# Side-chain changes in a nanobody against a Mucorales REX1-B-domain protein

The target was a DNA repair REX1-B-domain-containing protein from Mucorales, possibly a single domain of it.

Target sequence: MSNPVLKKLQQLQRAQETRIALYQEFEEAYQDYLKEKCPEEQYSSICKIVTEGFQEVSWEIQAIESDFRDTDRADLAQLVRRLQLAEKEKLNDASTVRIQIYTIESKKGDMDYDATVEEAKQKLQHTMAEIQEAWDDIRQEMAEQAYEE

Starting nanobody (both chains numbered sequentially): QVQLVESGGGLVQAGGSLRLSCAASGRPISLYNVGWFRQAPGKEREIVGAINAPKDTTYYADSVRGRVTISRDYAQNTVYLQMNSLKPEDTAVYYCAAREFIISPFSTDPEDYDYWGQGTQVTVSS

Predicted complex (target, then binder):
Amino acid sequence: MSNPVLKKLQQLQRAQETRIALYQEFEEAYQDYLKEKCPEEQYSSICKIVTEGFQEVSWEIQAIESDFRDTDRADLAQLVRRLQLAEKEKLNDASTVRIQIYTIESKKGDMDYDATVEEAKQKLQHTMAEIQEAWDDIRQEMAEQAYEE
Amino acid sequence: QVQLVESGGGLVQAGGSLRLSCAASGRPISLYNVGWFRQAPGKEREIVGAINAPKDTTYYADSVRGRVTISRDYAQNTVYLQMNSLKPEDTAVYYCAAREFIISPFSTDPEDYDYWGQGTQVTVSS
């Protein structure tokens, strides 16, 4: 007999693995772009592909959240919503760090940029801790659901 | 979350020059890809040019190429549109717009921009 909650949590985990791979692909393309190893057109094309991938992952995870809400597991739906909000913030925080480091290394900003980079790094660390906490809760639920099978 | 305010519009004679400013508050403008758009009466909003993070790569519409320059002043948290050799057909309301720099450094589509200024009128007399 299949466990529909466990199946949805396993689907969520696979979607998260796809999101992590997309982050890694973007980071590599971004570094190549900064180092002049990747022309503007190629970088733009990779960014478009990664954006479409993030959108697909987001839609899949929203469907999982909606299903938990519809099957009287609002606690799991809320956990997924927490994850999605934190992942959105992580993307912004990481982009802030990347851009500000480049701006400083290119000497385009004023002397306050070091403090701004440190603030952005601290925000990113807090967001990553929130994501880790959400995944700890998700993995705990998966373990409980697997035990009940 | 970023707020944008345009300034520097006004009446100018054909052949003249004008510099528009897009002052940002709330967040560093450096985090954004910024586009300049214009809208003449009865027409759709159209791109004039853009400046993209992180390298400040610029783009200019064919109708203004060679006559405009977009630059970013990090200390003043401002993006500028310098317009030269102005023509009566440049008469429009000019808007600056920002999009989150996450992915896709260029867009000419107004729908891709999340934050908008109120606009500043530029009138070029013959």

All structures and binding effects were computed, not measured, and may be mistaken.

## Ile29→Val, Ser30→Glu and Ser104→Gln

Relative to the starting nanobody, the first incumbent, Ile29→Val, Ser30→Glu and Ser104→Gln strengthened the predicted association with the target. In CDR1, Ser30 had only grazed the target's Ile99 and Tyr113, whereas Glu30 rested against Ile99. In CDR3, Ser104 had brushed the target's Cys47, and Gln104 reached Thr51. Neither residue at binder position 29 made a steady contact. The longer side chains may have spanned gaps that serine left open, although no change was tested alone. This design became the incumbent.

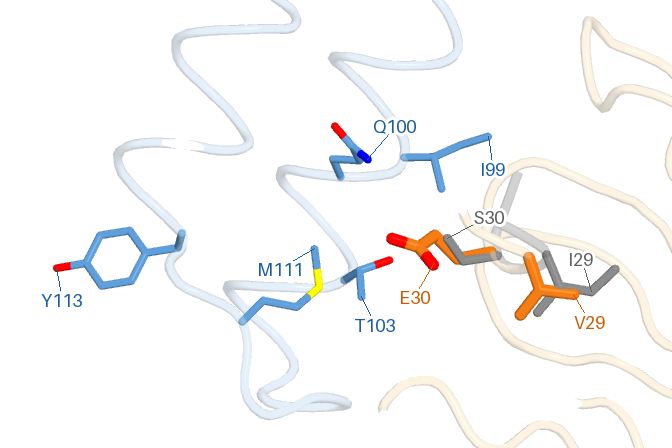
Ser30→Glu and Ile29→Val near target Ile99, Gln100 and Tyr113, with old side chains in gray, new ones in orange and target residues in blue. These views use one predicted model apiece and draw its polar contacts as dashes; the text goes by what most predictions agree on, which may be fewer bonds.

## Tyr32→Pro, Phe101→Leu and Ile103→Met

The affinity of the Tyr32→Pro, Phe101→Leu and Ile103→Met variant was estimated to be higher than that of the incumbent. The pose shifted, and CDR3 position 101 exchanged the target's Ile99 for Leu91. Met103 kept isoleucine's contacts with target Phe26 and Phe54 but not those with Cys47 and Val50. CDR1 position 32 had no stable partner before or after, while the binder's Glu30 and Leu31 lost their hold on Ile99, and Leu31 also on Thr96. Flexible nonpolar side chains may have suited this hydrophobic surface, but the contacts did not readily explain the gain. All three changes were carried forward.

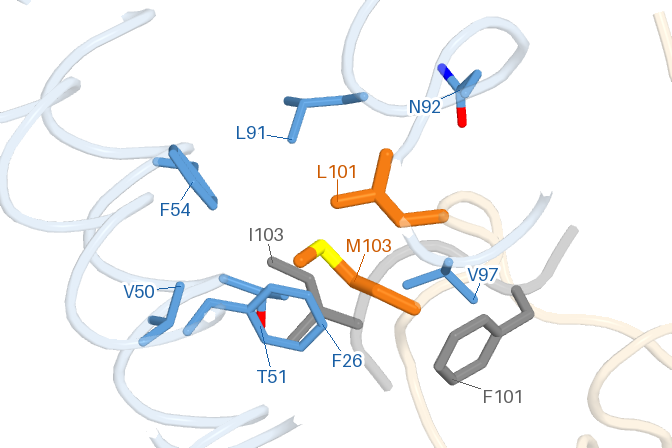
Ile103→Met and Phe101→Leu near target Phe26, Val50, Phe54 and Leu91.

## Asn52→Asp

Predicted binding with Asn52→Asp worsened sharply. Asn52, in CDR2, had lain at the edge of the target's Glu40, and the variant could not be placed reliably on the target. Aspartate is nearly the same shape as asparagine, so repulsion between its negative charge and Glu40 was the likely cause. Asn52 was retained.

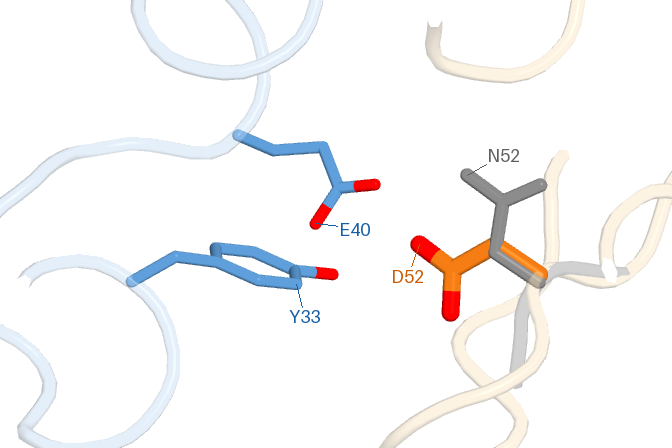
Asn52→Asp near target Tyr33 and Glu40, with the variant laid onto the earlier design's pose.

## Pro54→Leu, Lys55→Leu and Leu101→Ile

With Pro54→Leu, Lys55→Leu and Leu101→Ile, binding was predicted to be much poorer. In the incumbent, CDR2's Pro54 lay against the target's Tyr30, Lys55 lay along Tyr33 and hydrogen-bonded to its backbone, and CDR3's Leu101 met Leu91. No dependable pose emerged for the variant. Leucine offers neither proline's rigidity nor lysine's hydrogen-bonding amine, and isoleucine branches closer to the backbone than leucine. Any of these differences could have mattered, and the design was dropped.

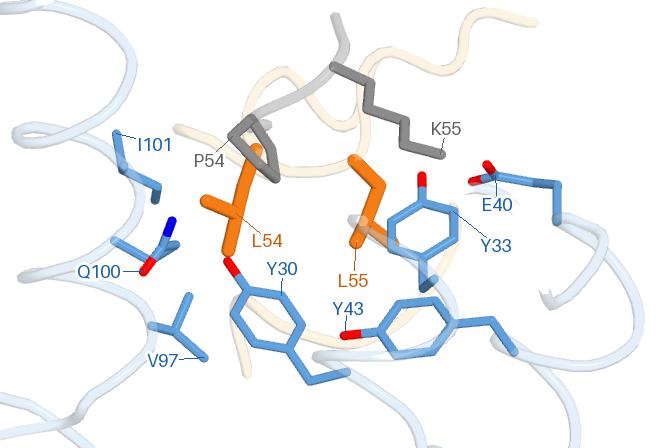
Pro54→Leu and Lys55→Leu near target Tyr30, Tyr33 and Tyr43, with the variant laid onto the earlier design's pose.

## Thr57→Asp

Relative to the incumbent, Thr57→Asp greatly weakened the modelled association. Thr57, in CDR2, had sat against the target's Glu40. Asp57 kept that contact and added a hydrogen bond to target Tyr33, but it also brought a negative charge close to Glu40. As at binder position 52, repulsion probably dominated, here outweighing a new hydrogen bond. The incumbent stood.

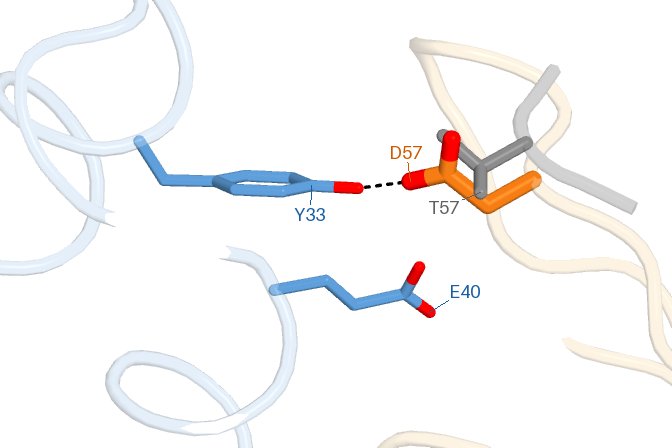
Thr57→Asp beside target Tyr33 and Glu40.

## Pro54→Val, Thr57→Val, Ile102→Val and Gln104→Asn

The variant combining Pro54→Val, Thr57→Val, Ile102→Val and Gln104→Asn had an estimated affinity far below the incumbent's. Its position on the target was uncertain. The replaced residues had contacted the target's Tyr30 (Pro54), Glu40 (Thr57), Asn92 and Ser95 (Ile102), and Thr51 (Gln104). Although individually modest, the changes removed a ring and a hydroxyl from CDR2 and shortened two CDR3 side chains, perhaps loosening both loops at once. None was kept.

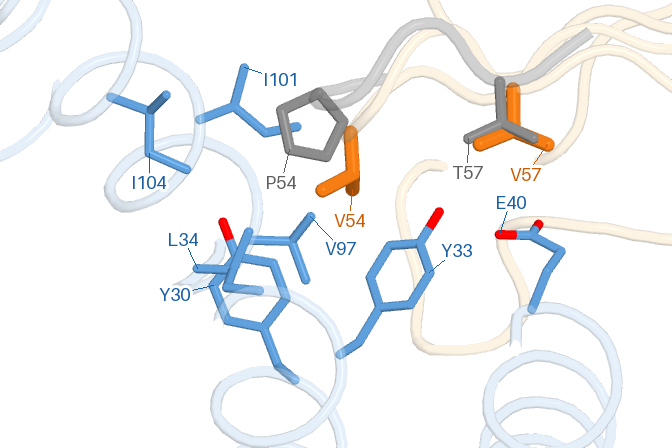
Pro54→Val and Thr57→Val near target Tyr30, Tyr33, Leu34 and Glu40.

## Arg27→His

Predicted binding with Arg27→His held at about the same level. In the starting complex, this CDR1 arginine had hydrogen-bonded to the target's Thr96, but in the incumbent it no longer had a steady partner, and histidine found none either. The position therefore appeared to contribute little in this pose. Arg27 remained.

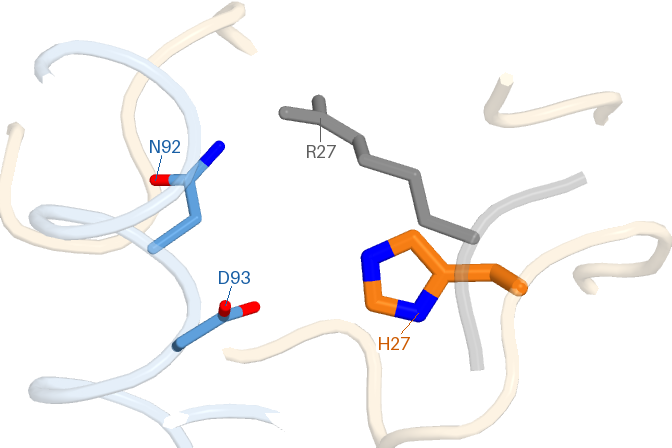
Arg27→His with target Asn92 and Asp93.

## Pro28→Ser, Lys55→Thr, Ile102→Ser and Pro105→Val

When Pro28→Ser, Lys55→Thr, Ile102→Ser and Pro105→Val were made, the expected binding was far poorer. No reliable complex was obtained. The binder's Pro28 had made no lasting contact, but Lys55 had engaged target Tyr33, Ile102 had met Asn92 and Ser95, and Pro105 had rested on Ser44 and Cys47. Threonine lacks lysine's reach, serine lacks isoleucine's nonpolar bulk, and removing prolines can make loops more mobile. These effects could not be separated, and the incumbent was unchanged.

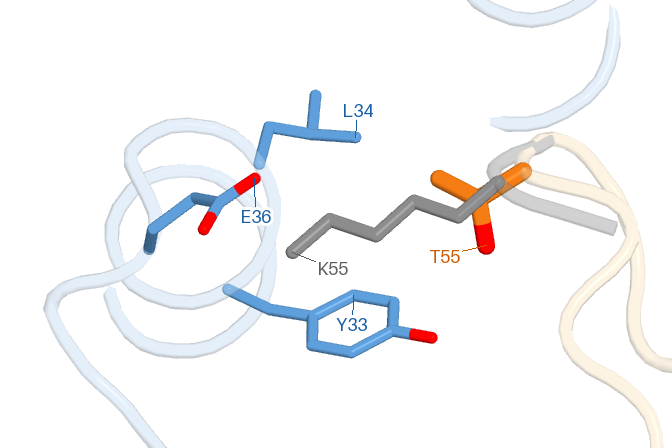
Lys55→Thr near target Tyr33, Leu34 and Glu36, with the variant laid onto the earlier design's pose.

## Glu100→Arg

Relative to the incumbent, Glu100→Arg strengthened the predicted association. Glu100, in CDR3, had only skimmed the target's Lys88 and Asn92, whereas Arg100 settled against Asn92. The pose shifted, bringing the binder's Ile102 onto target Phe26 and Tyr30, while Gln104 left Thr51 and Pro105 left Ser44. No salt bridge accounted for the gain, which may instead have come from seating Ile102 against aromatic rings. This design became the incumbent.

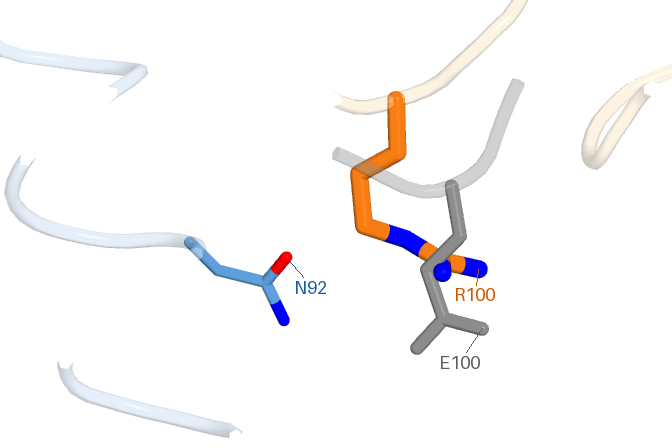
Glu100→Arg beside target Asn92, with the old binder laid onto the new pose.

## Ala53→Leu

The Ala53→Leu variant's affinity was estimated to exceed the incumbent's. Alanine at this CDR2 position had made no steady contact, while leucine reached the target's Ile99. The backbone of the neighbouring Pro54 also gained a hydrogen bond to target Tyr102. The larger nonpolar side chain plausibly filled spare room and helped settle the loop. Leu53 was carried forward.

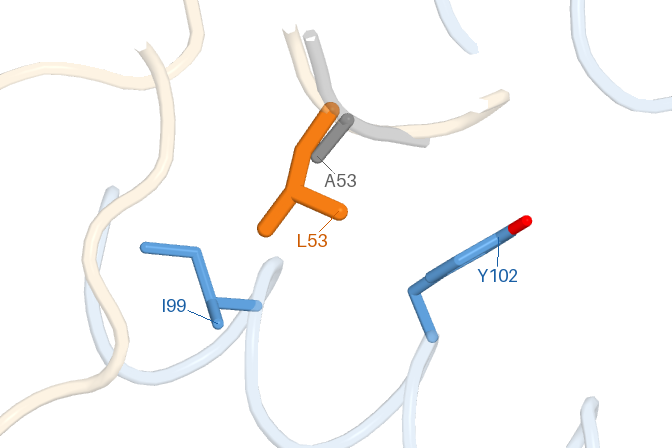
Ala53→Leu near target Ile99 and Tyr102.

## Glu30→Gly, Lys55→Phe and Arg100→Thr

Computed binding with Glu30→Gly, Lys55→Phe and Arg100→Thr worsened greatly, and the variant had no well-defined pose. The binder's Glu30 had contacted target Ile99, and Arg100 had contacted Asn92. Lys55 had lain along Tyr33, hydrogen-bonded to its backbone and formed a salt bridge with Glu36. Phenylalanine can supply neither polar interaction, which made it a reasonable suspect, although the other changes also removed side-chain bulk. The design was discarded.

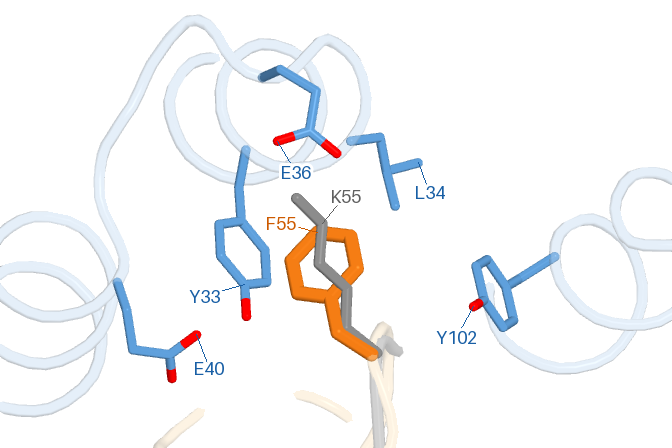
Lys55→Phe near target Tyr33, Leu34 and Glu36, with the variant laid onto the earlier design's pose.

## Glu30→Asp, Thr57→Trp, Arg100→Leu and Ile102→Val

With Glu30→Asp, Thr57→Trp, Arg100→Leu and Ile102→Val, binding was likely to be much poorer. The modelled complex was again unreliable. In the incumbent, Thr57 hydrogen-bonded to target Tyr33 and Glu40, while Glu30 and Arg100 met Ile99 and Asn92, respectively. Ile102 nestled among the target's Phe26, Tyr30, Ser95, Arg98 and Ile99, with a backbone hydrogen bond to Ser95. Tryptophan may have crowded the Glu40 site, or valine underfilled the space around Ile102, but neither was isolated. The incumbent stood.

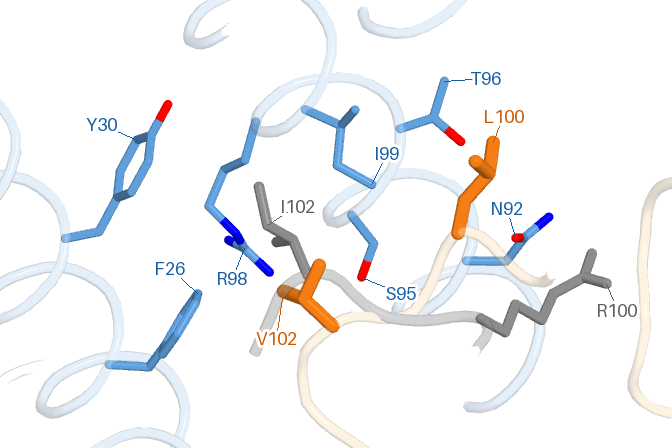
Ile102→Val and Arg100→Leu near target Phe26, Tyr30, Asn92, Ser95 and Ile99.

## Met103→Ser

Relative to the incumbent, Met103→Ser severely weakened the predicted association. Met103, in CDR3, had lain against the target's Phe26, Phe54 and Leu91, and without it no convincing pose was found. Small, polar serine presumably could not cover a hydrophobic patch that both isoleucine and methionine had occupied. Met103 was retained.

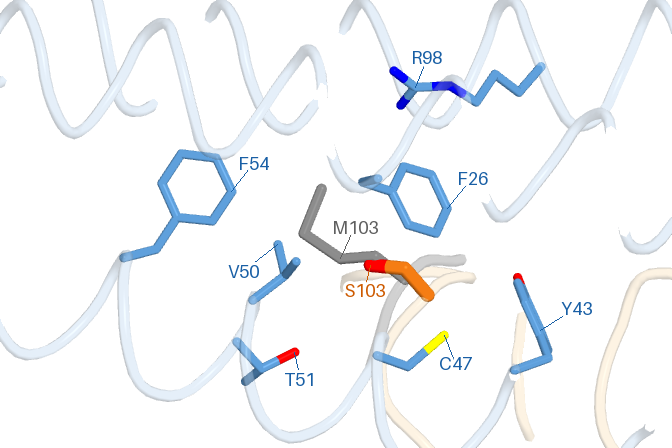
Met103→Ser near target Phe26, Val50 and Phe54, with the variant laid onto the earlier design's pose.

## Pro28→Thr, Asn52→Thr, Thr57→Ala and Arg100→Thr

The Pro28→Thr, Asn52→Thr, Thr57→Ala and Arg100→Thr variant was estimated to have higher affinity than the incumbent. Binder positions 28 and 52 lacked steady contacts before and after. Ala57 gave up the hydrogen bonds to target Tyr33 and Glu40, and Thr100 only grazed Asn92, Ser95 and Ile99.

The new contacts arose elsewhere. The binder's Val29 met target Gln100, Pro54 met Tyr43, and the backbone hydrogen bond to Tyr102 passed from Pro54 to Lys55, while Glu30 and Leu53 left Ile99. Smaller side chains may have let the loops reseat, though no single change could be credited. Arg100 was evidently dispensable, and Thr100 had now appeared in both a favoured and a disfavoured combination. This design became the incumbent.

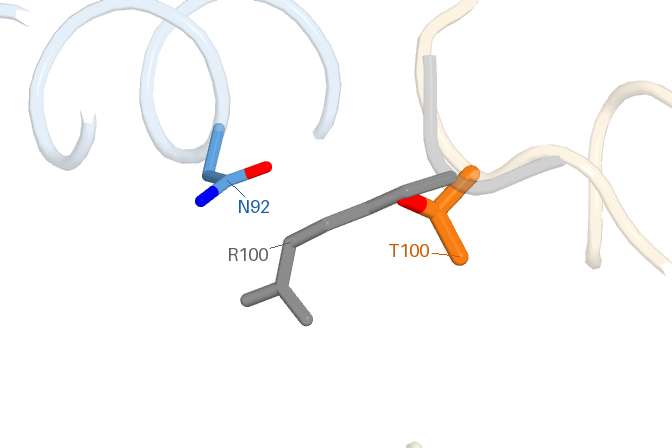
Arg100→Thr beside target Asn92.

## Ala57→Tyr, Arg99→His and Ile102→Phe

Predicted binding with Ala57→Tyr, Arg99→His and Ile102→Phe worsened substantially. Tyr57 pressed against the target's Glu40, which alanine had merely brushed, and His99 lost arginine's faint contact with Thr51. Phe102 kept isoleucine's partners and its backbone hydrogen bond, and the binder's Met103 gained target Tyr23 and Phe54. The contacts did not explain the decline, though the added aromatic bulk may have strained the fit. The changes were dropped.

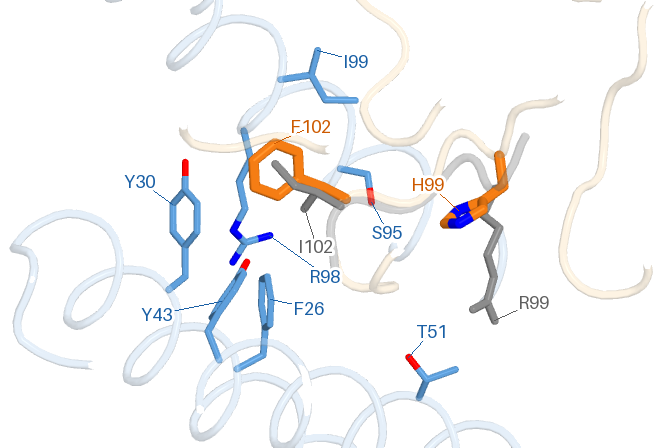
Ile102→Phe and Arg99→His near target Phe26, Tyr30, Thr51, Ser95 and Arg98.

## Leu101→Tyr

When Leu101→Tyr was made, binding was expected to be far poorer. Leu101, in CDR3, had contacted the target's Leu91 and Asn92. Tyrosine kept Leu91, lost Asn92 and hydrogen-bonded to Thr51, while the binder's Met103 gained target Phe54. These contacts gave no clear reason for so large a decline. A rigid ring may have fitted less well than leucine, which was consistent with the earlier favoured design that replaced Phe101. Leu101 was retained.

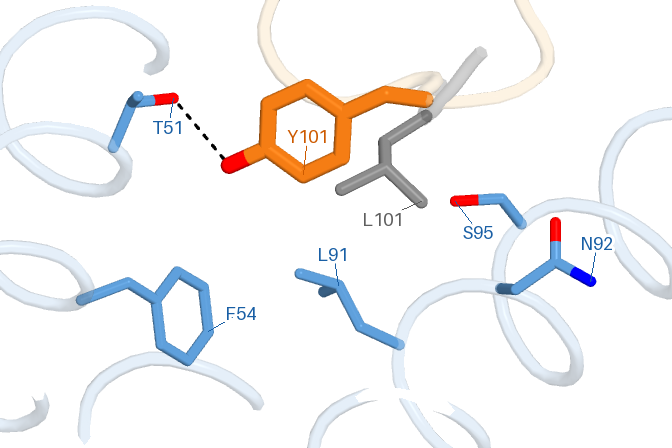
Leu101→Tyr near target Thr51, Phe54, Leu91 and Asn92.

## The resulting design

The best design was the incumbent established by Pro28→Thr, Asn52→Thr, Thr57→Ala and Arg100→Thr. It also carried Val29, Glu30, Pro32, Leu53, Leu101, Met103 and Gln104 from earlier changes. Its predicted binding was far better than that of the starting nanobody, and its interface was modelled with confidence.

Final sequence: QVQLVESGGGLVQAGGSLRLSCAASGRTVELPNVGWFRQAPGKEREIVGAITLPKDATYYADSVRGRVTISRDYAQNTVYLQMNSLKPEDTAVYYCAARTLIMQPFSTDPEDYDYWGQGTQVTVSS

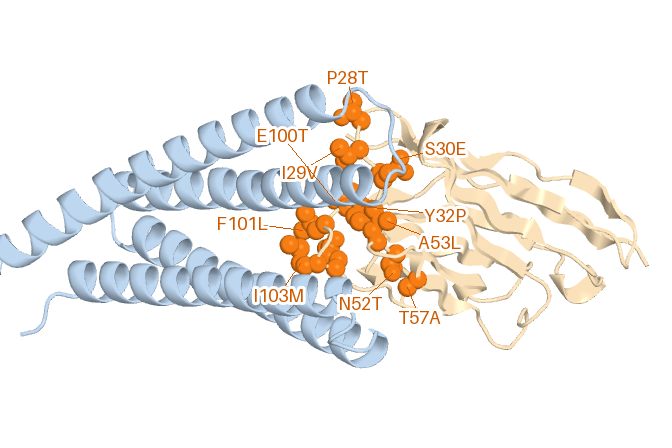
The whole final complex, with the target in pale blue, the binder in pale orange and side chains that differ from the start as orange spheres.

## What the predictions favoured

The predictions favoured nonpolar, non-aromatic CDR3 side chains against the target's helices. Leu101 lay on target Leu91 and Asn92, and Ile102 sat among Phe26, Tyr30, Ser95, Arg98 and Ile99, hydrogen-bonding to Ser95 through its backbone. Met103 covered Phe26 and Leu91, with a backbone hydrogen bond to Thr51, and Pro105 met Cys47 and Lys48. In CDR1, the compact Val29 and Pro32 gathered around target Ile99.

In CDR2, the predictions favoured a nonpolar Leu53, finally against target Tyr102, and the rigid Pro54 among Tyr30, Tyr33, Leu34, Tyr43 and Tyr102. The long Lys55 hydrogen-bonded to the backbone of target Tyr33, and Asp56 formed a salt bridge with Lys108, which framework Tyr74 also contacted. Every design replacing binder Pro54, Lys55 or Ile102 was predicted to bind much more weakly, although always alongside other changes.

The clearest features to avoid, each tested alone, were a negative charge at binder position 52 or 57 near target Glu40, a small polar residue at 103, and tyrosine at 101. Small, uncharged residues at 52 and 57 were compatible with the best predicted binding, and an added hydrogen bond did not compensate for a side chain that otherwise seemed ill suited to its site.